# Tuning an antibody against a RidA family protein

The target is a RidA family protein from Pseudomonadota: MDKEIIDVSPISEALAKGNIPLSPAVKANGFVFVSGLPPFDRATGAMVKGDIAAQTEASLENVKAALEAAGSSLDKVVKATIYISNAAWFSRVNEVYARYFPHDPPARTFVAVGSWPLEFDIEVECIALA

The starting antibody Fv, numbered sequentially along each chain, is: VH: EVQLVQSGAEVKKPGESLKISCKGSGYNFERYFTGWVRQMPGKGLEWMGMIYVKKNIIRYSPSFQGQVTISADKSITTAYLQWSSLKASDTAMYYCAREPQILDEDNENPWGQGTLVTVSS VL: DIVMTQTPLSSPVTLGQPASISCRSSQSLSEFFFAALFSWLQQRPGQPPRLLIYKVSDRISGVPDRFSGSGAGTDFTLKISRVEAEDVGVYYCMQMGIYVDTFGGGTKVEIK

Predicted structure:
Amino acid sequence: MDKEIIDVSPISEALAKGNIPLSPAVKANGFVFVSGLPPFDRATGAMVKGDIAAQTEASLENVKAALEAAGSSLDKVVKATIYISNAAWFSRVNEVYARYFPHDPPARTFVAVGSWPLEFDIEVECIALA
Amino acid sequence: EVQLVQSGAEVKKPGESLKISCKGSGYNFERYFTGWVRQMPGKGLEWMGMIYVKKNIIRYSPSFQGQVTISADKSITTAYLQWSSLKASDTAMYYCAREPQILDEDNENPWGQGTLVTVSS
Amino acid sequence: DIVMTQTPLSSPVTLGQPASISCRSSQSLSEFFFAALFSWLQQRPGQPPRLLIYKVSDRISGVPDRFSGSGAGTDFTLKISRVEAEDVGVYYCMQMGIYVDTFGGGTKVEIK
């Protein structure tokens, strides 16, 4: 089995303390698979709440950190999936998102969900070239 | 049986080095955080830091960052707390403890018996 | 850093009477990703601490039901419905965070 588990703070600490059965990122077969990452503040571990633009930025910064821990980068992302609690925020999310994918953006899904087990409004997952 | 057994009491002089140990048994040592706690004579508990061996995660309280070193040897299921140069103010009881996990059915929080460190000139 | 403030510092109690201990965090513990386990510990004289209550209100196996925990956000309470002689000791609140754990200052429970 040729998968490599990629750890990144503070996600790895949270998963270990929670005994949560998931990995922040997995590297396999020339790809990096990044778990859907909520908008937590990496310095404090607290969820970024409030304005959807701030939450989008925090979630994308977490995705960026996971990619970098795997030796990849945002410009190697081929697929992104955005989960959101209110699809009406599409334009506001795109304003932030465009700063992270300014050139040749990846394939994308943007979908509304019913709820999460924690309080936040967006999470982003992605697949990237290794 | 889940157990944490610490090394014995130490009497030291200022400036000396020291490494104390905490051996875990009866559980998968590398899959839990092991924390270190200081209790100065007559005082409360102070969290010093923790280690999670499986992912090589080590975290320190800001008050203890740079003052001590936390490490482990998974082959003998032992965590360590180490000073390069002891001060008289390091005189205290030191405990290790296994932190509980939120979703694990094993929600025990075993503590070691404590290691008394006395630093006096 | 989250600061945990306990009151009272000392709680002398008549045997068989209730005791109540408060703990206040400097910021809401619900703001942290899986982070903030809130716990109560007991340290009997001459012994290591032991966990009494975790996840605010869940008693550890073997802890008598006269101990109860409650609270949310920044305010947490440990109650002992009928203090017994074996309950003498120092009680600590604790939050277990992602990066840093912190203890309250402790509350000494003693029989008067």
């Amino acid at each position: 089995m040729d998968k490599e588990i990629i750890d990144v703070s503070p996600i790895s600490e949270a998963l270990a303390k929670g005994n949560i059965p998931l990995s922040p990122a997995v590297k396999a077969n020339g790809f990096v698979f990044v778990s859907g990452l909520p908008p937590f503040d990496r310095a404090t571990g607290a969820m970024v709440k409030g304005d959807i633009a701030a939450q989008t930025e925090a979630s994308l910064e977490n995705v960026k950190a996971a990619l970098e821990a795997a030796g990849s980068s945002l410009d190697k992302v081929v697929k992104a999936t955005i989960y959101i609690s209110n699809a009406a925020w599409f334009s506001r999310v795109n304003e932030v998102y465009a700063r992270y994918f300014p050139h040749d953006p990846p394939a994308r899904t943007f979908v509304a969900v019913g709820s999460w087990p924690l309080e936040f409004d967006i999470e982003v997952e992605c697949i990237a070239l290794a | 049986e889940v157990q944490l057994v610490q090394s014995g009491a130490e009497v030291k002089k200022p400036g000396e080095s020291l490494k104390i140990s905490c051996k875990g048994s009866g559980y998968n040592f590398e899959r839990y955080f092991t924390g270190w706690v200081r209790q100065m004579p007559g005082k409360g508990l102070e969290w010093m830091g923790m280690i999670y061996v499986k992912k090589n995660i080590i975290r320190y309280s800001p008050s203890f960052q740079g003052q001590v070193t936390i490490s482990a040897d998974k082959s003998i299921t032992t965590a360590y707390l180490q000073w390069s140069s002891l001060k008289a103010s390091d005189t205290a009881m030191y405990y290790c403890a296994r932190e509980p996990q939120i979703l694990d059915e094993d929600n025990e929080n075993p503590w070691g018996q404590g290691t008394l460190v006395t630093v006096s000139s | 850093d989250i600061v945990m403030t306990q009151t009272p510092l000392s709680s002398p109690v008549t045997l068989g009477q209730p005791a109540s201990i408060s703990c206040r965090s400097s910021q809401s513990l619900s703001e942290f990703f899986f982070a903030a386990l809130f716990s109560w510990l007991q340290q009997r004289p001459g012994q290591p601490p032991r966990l009494l209550i975790y996840k605010v209100s869940d008693r550890i196996s073997g802890v008598p039901d006269r101990f109860s925990g409650s609270g949310a956000g920044t305010d947490f309470t440990l109650k002992i419905s009928r203090v017994e002689a074996e309950d003498v000791g120092v009680y600590y609140c604790m939050q277990m965070g992602i990066y840093v754990d912190t203890f309250g200052g402790g509350t000494k429970v003693e029989i008067k």

Every structure and outcome here is a computed prediction, with no measurement behind it.

## Along CDR-H3 and CDR-H2

What happens when heavy L103T/D104P, in CDR-H3, is combined with light F32K, in CDR-L1? Predicted binding is greatly reduced. In the starting design, heavy Leu103 rests against target Ile20 and shares a backbone hydrogen bond with target Gly18, heavy Asp104 grazes target Asn19, and light Phe32 lies against target Ala46. The variant cannot be placed reliably on the target, and no single mutation can be blamed. The starting design remains the current lead.

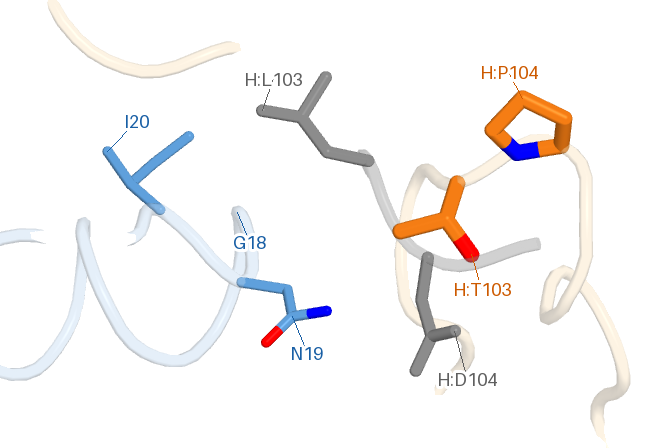
Heavy L103T/D104P is overlaid on the earlier design's pose near target Gly18, Asn19 and Ile20, with old side chains gray, new ones orange and target residues blue. Here and below, any dashes link polar atoms that lie close in one sampled model; the text goes by what most predictions agree on, which may be fewer bonds.

How does heavy E99R, a charge reversal in CDR-H3, fare? It comes out far behind in the prediction. Heavy Glu99 forms a salt bridge with Lys17, on a target helix, whereas the arginine variant yields no dependable model of the complex. A likely reason is that the lysine now faces a positive charge where it had a negative partner.

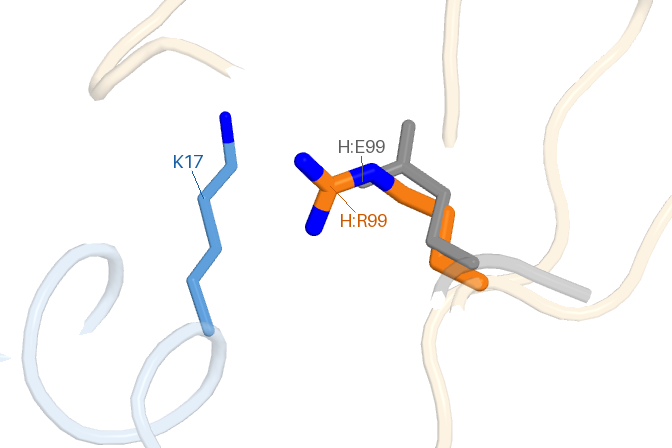
Heavy E99R is shown with target Lys17.

What about heavy I57L, in CDR-H2? The mutation is predicted to be neutral and is not kept. Isoleucine sits against target Glu13, and leucine touches both that residue and target Ser12. The two side chains share their size and hydrophobic character, so this site seems indifferent to where the branch falls.

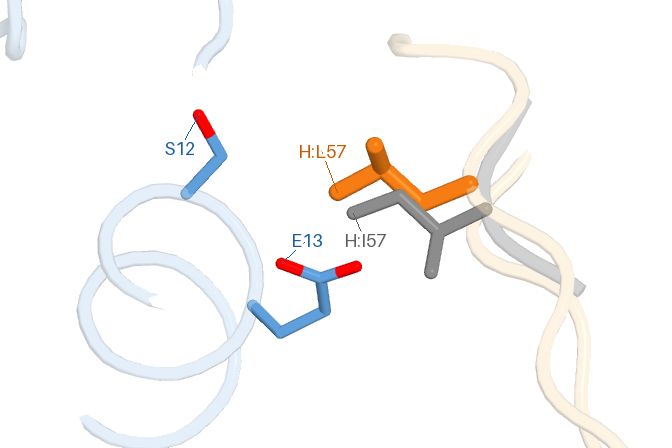
Heavy I57L appears beside target Ser12 and Glu13.

What does heavy D104Q do in CDR-H3? Predicted binding is essentially unchanged, and the current lead stays. Aspartate only brushes target Asn19, and glutamine finds no lasting contact. Elsewhere, light Phe33 parts from target Leu118 without evident cost. The negative charge at heavy position 104 appears dispensable.

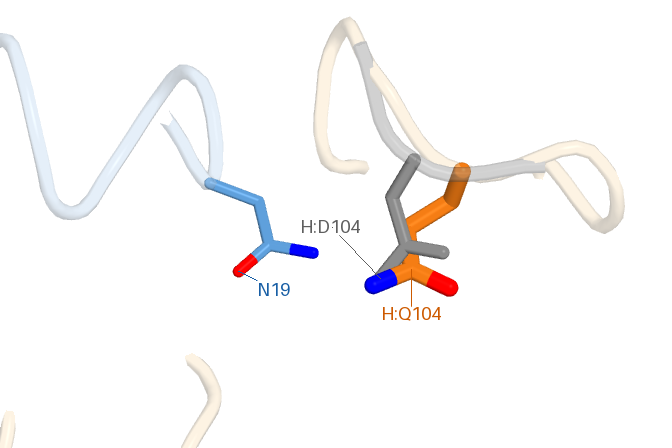
Heavy D104Q is drawn with target Asn19.

## CDR-L3 and its neighbor CDR-H3

How does the interface respond to light Y99W, an exchange of aromatics in CDR-L3? The mutation is predicted to be deleterious. Light Tyr99 nestles against target Pro10 and Thr44 and hydrogen-bonds to the backbone of target Arg42. Tryptophan retains only the contact with the proline. It is bulkier and lacks a hydroxyl, which suggests that this target loop suits tyrosine's shape and polar tip.

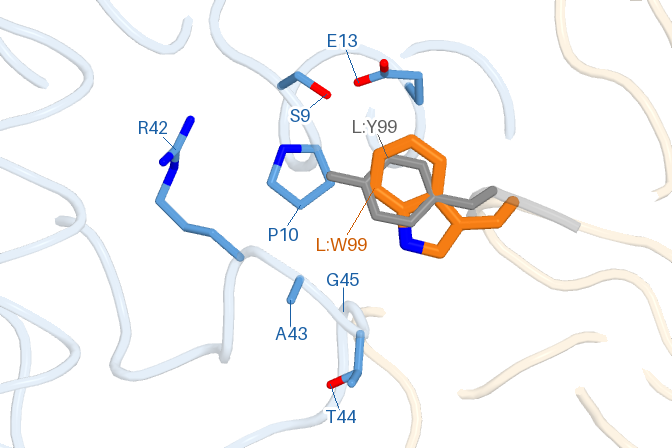
Light Y99W is shown among target residues including Pro10, Arg42 and Thr44.

And if heavy D104Y puts a ring into CDR-H3? This design falls behind the current lead in the prediction. Tyrosine makes fuller contact with target Asn19 than aspartate does, but heavy Gln101 loses its hydrogen bond to the backbone of target Ala16. Since glutamine is tolerated at heavy position 104, the ring's bulk is a likelier cause than the missing charge.

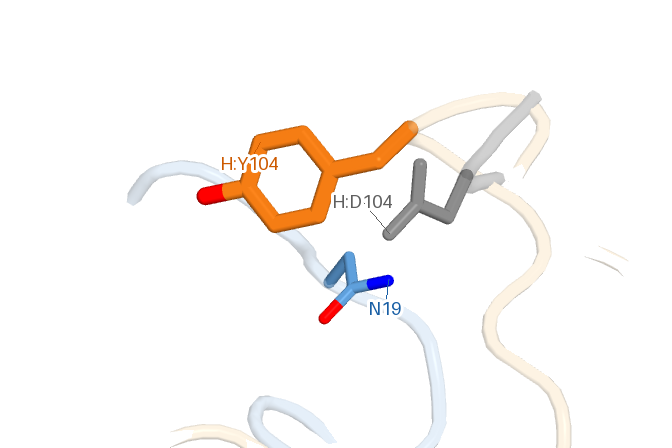
Heavy D104Y appears next to target Asn19.

What follows from light G97D, in CDR-L3? Predicted binding is reduced. Glycine and aspartate both hydrogen-bond to target Lys17 through their backbone, so the contacts do not explain the difference. Perhaps the loop needs glycine's conformational freedom, or has little room for a side chain.

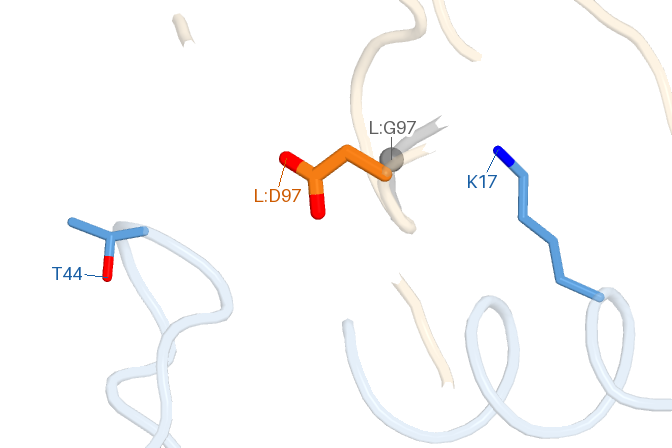
Light G97D is drawn with target Lys17 and Thr44.

Where does heavy P100D, in CDR-H3, land? It comes out behind in the prediction. Either residue only skims target Lys17, and the changes lie elsewhere. Heavy Gln101 loses its hydrogen bond to target Ala16 and its packing against target Asn19, while heavy Arg59 loses its hydrogen bond to target Ser9. Proline's rigid ring may hold the loop in a shape that positions other residues.

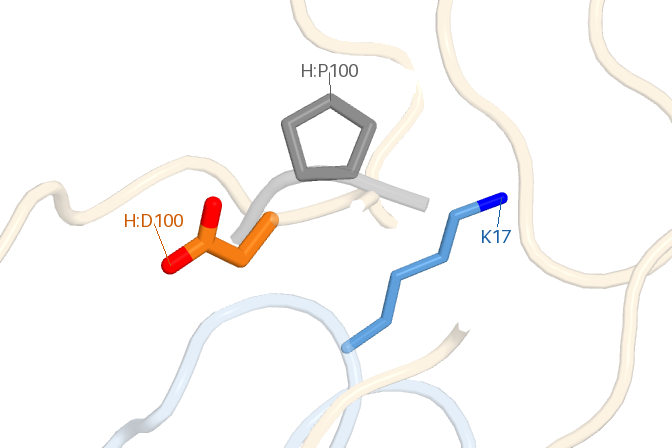
Heavy P100D is shown near target Lys17.

## Around the target helix and its flanking loops

What is the effect of heavy I57H, in CDR-H2? It is predicted to be strongly deleterious. Isoleucine lies against target Glu13, but with histidine no trustworthy arrangement of the complex emerges. Given that leucine is tolerated, the site probably prefers an aliphatic side chain to a flat, polar ring.

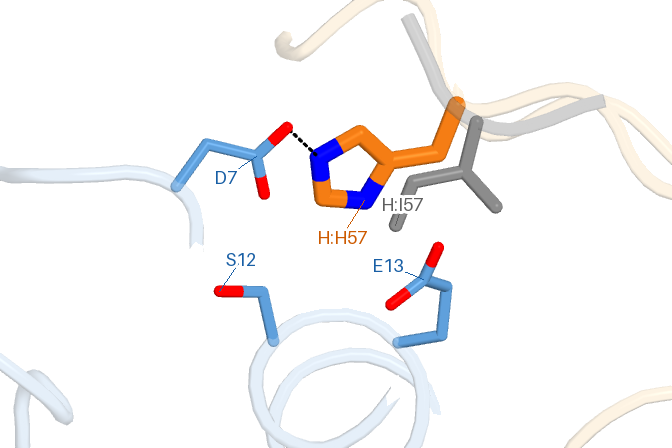
Heavy I57H appears with target Asp7, Ser12 and Glu13.

How does heavy F33W, in CDR-H1, perform alongside light F32Y/F34I, in CDR-L1? Predicted binding drops sharply. In the current lead, heavy Phe33 presses against target Ala16 and Lys17, light Phe32 meets target Ala46, and light Phe34 meets target Ile20. The variant's placement is too uncertain to reveal new contacts. Tryptophan might crowd the helix, but its effect cannot be separated from those of the light-chain mutations.

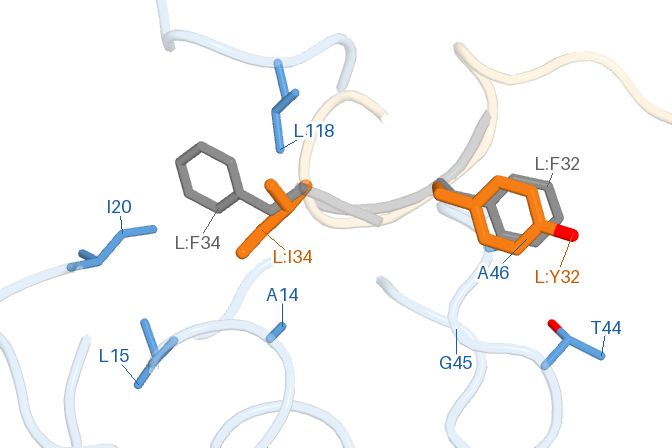
Light F32Y/F34I is shown among target residues including Ala14, Ile20, Ala46 and Leu118.

What if light G97R brings a positive charge into CDR-L3? The design ends up far behind in the prediction. Glycine's backbone hydrogen-bonds to target Lys17, while the arginine variant has no convincing bound structure. Both an acid and a base do worse than glycine here, which points to limited space or backbone strain. Arginine may add repulsion from the lysine.

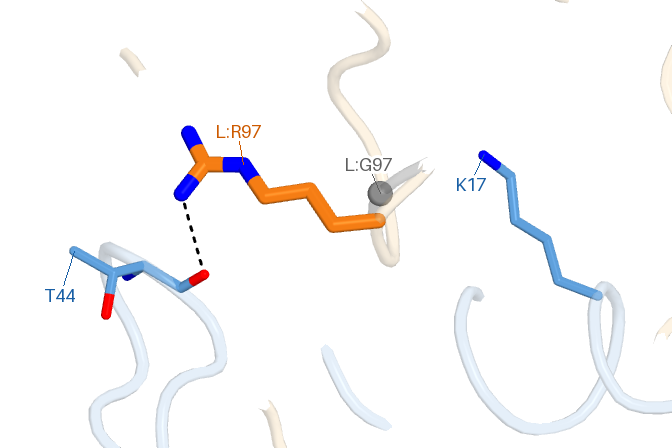
Light G97R is drawn beside target Lys17 and Thr44.

## Target Gly18, Asn19 and the interface rim

What comes of heavy I102Y, in CDR-H3? Predicted binding is improved, and this design becomes the current lead. Like isoleucine, tyrosine shares a backbone hydrogen bond with target Lys17 and rests on target Gly18, so the contacts alone do not account for the gain. One possibility is that a flat ring better covers the helix surface that glycine leaves exposed.

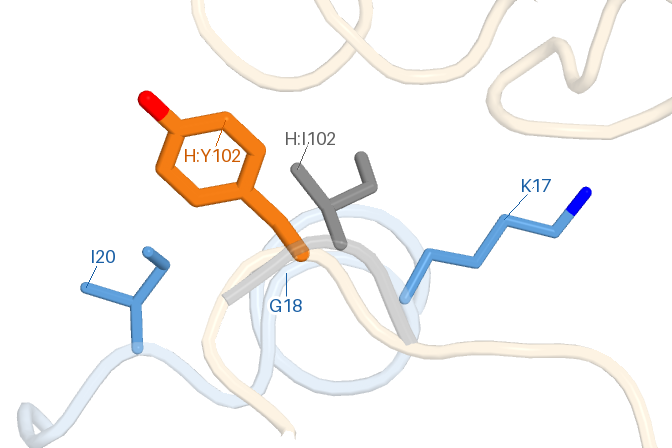
Heavy I102Y is shown with target Lys17, Gly18 and Ile20.

On that background, what does heavy K55R, in CDR-H2, do together with light F32Y/F34G, in CDR-L1? The combination is predicted to be beneficial, and all three mutations join the current lead. Heavy Arg55 keeps lysine's packing and salt bridge with target Asp7 and also reaches Ile5, on a target strand. Light Phe32 only grazes target Met47 and Leu118 in the preceding lead, whereas tyrosine settles against that leucine.

Light Gly34 gives up the contact that phenylalanine makes with target Ala14 in that lead, and light Phe33 leaves target Ala14 and Phe40 for target Pro117. Removing a ring may let CDR-L1 reseat, although the credit belongs to the set. Light F32Y has now appeared in designs with opposite outcomes, so its own contribution is unknown.

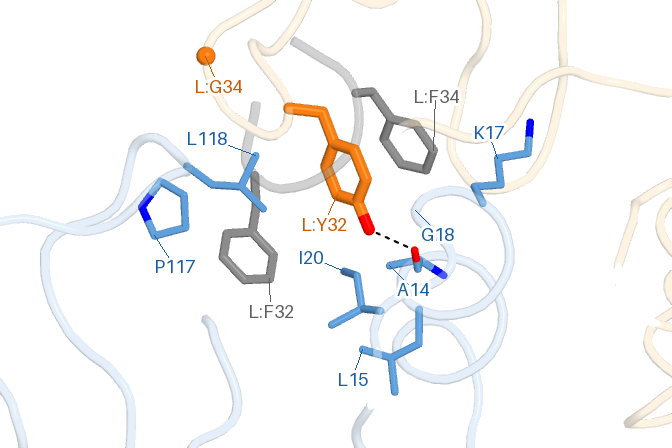
Light F32Y/F34G appears among target residues including Ala14, Ile20, Pro117 and Leu118.

How does heavy R31L, in CDR-H1, compare? Predicted binding is about the same, so arginine stays. In the current lead it hydrogen-bonds to target Asn19, while leucine has no persistent contact. That bond seems to contribute little, as often happens when water can satisfy the same polar groups.

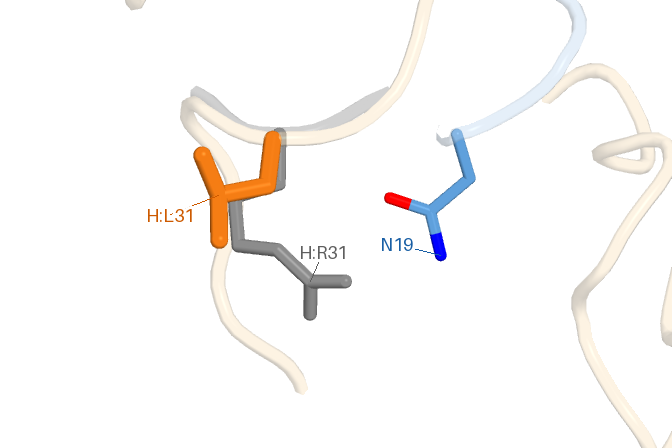
Heavy R31L is drawn with target Asn19.

What happens when heavy Y102E places an acid in CDR-H3? Predicted binding is reduced, and tyrosine is retained. In the current lead, the ring lies against target Lys17 and Gly18. Glutamate still touches the glycine and makes a backbone hydrogen bond with the lysine. Meanwhile, heavy Gln101 loses contact with target Asn19, and light Phe33 trades target Pro117 for Gly18. Together with the isoleucine comparison, this suggests that a broad ring suits the site better than a charge or a branched chain.

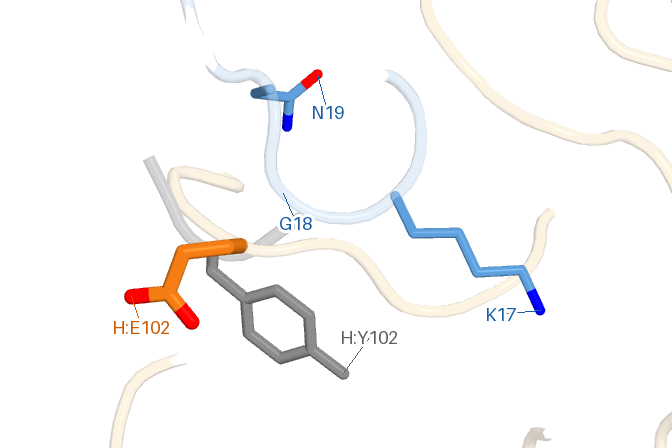
Heavy Y102E is shown beside target Lys17, Gly18 and Asn19.

## The interface as a whole

The best design overall carries heavy K55R/I102Y and light F32Y/F34G: VH: EVQLVQSGAEVKKPGESLKISCKGSGYNFERYFTGWVRQMPGKGLEWMGMIYVKRNIIRYSPSFQGQVTISADKSITTAYLQWSSLKASDTAMYYCAREPQYLDEDNENPWGQGTLVTVSS VL: DIVMTQTPLSSPVTLGQPASISCRSSQSLSEYFGAALFSWLQQRPGQPPRLLIYKVSDRISGVPDRFSGSGAGTDFTLKISRVEAEDVGVYYCMQMGIYVDTFGGGTKVEIK

It comes out far ahead of the starting design in the prediction, though its interface is modelled with only moderate confidence.

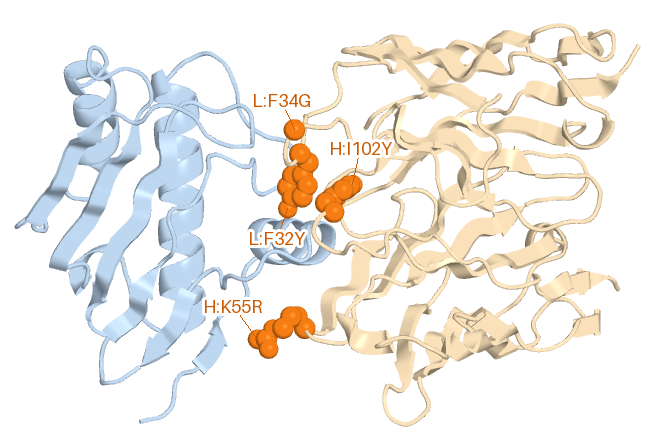
The whole final complex is shown with the target pale blue, the binder pale orange and the side chains that differ from the start as orange spheres.

The predictions favor a binder that surrounds target Lys17. Heavy Glu99 and light Asp101 supply acidic partners, light Gly97 offers its backbone, and heavy Phe33 and Met50 provide hydrophobic packing. The target's acids take basic partners, with heavy Arg55 at target Asp7 and heavy Arg59 at target Glu13.

They also favor tyrosine at heavy position 102, over target Gly18, and at light position 99, against target Pro10 and the target loop around Arg42. Heavy position 57 suits isoleucine or leucine, and heavy Pro100 appears to keep heavy Gln101 in place. In CDR-L1, the favored combination sets light Tyr32 and Phe33 against target Leu118 and Pro117, respectively, followed by a glycine.

Heavy position 31 accepts leucine, and heavy position 104 accepts glutamine. The predictions argue against a positive charge at heavy 99, an acid at heavy 100 or 102, histidine at heavy 57, tyrosine at heavy 104, tryptophan at light 99, and a side chain of either charge in place of light Gly97.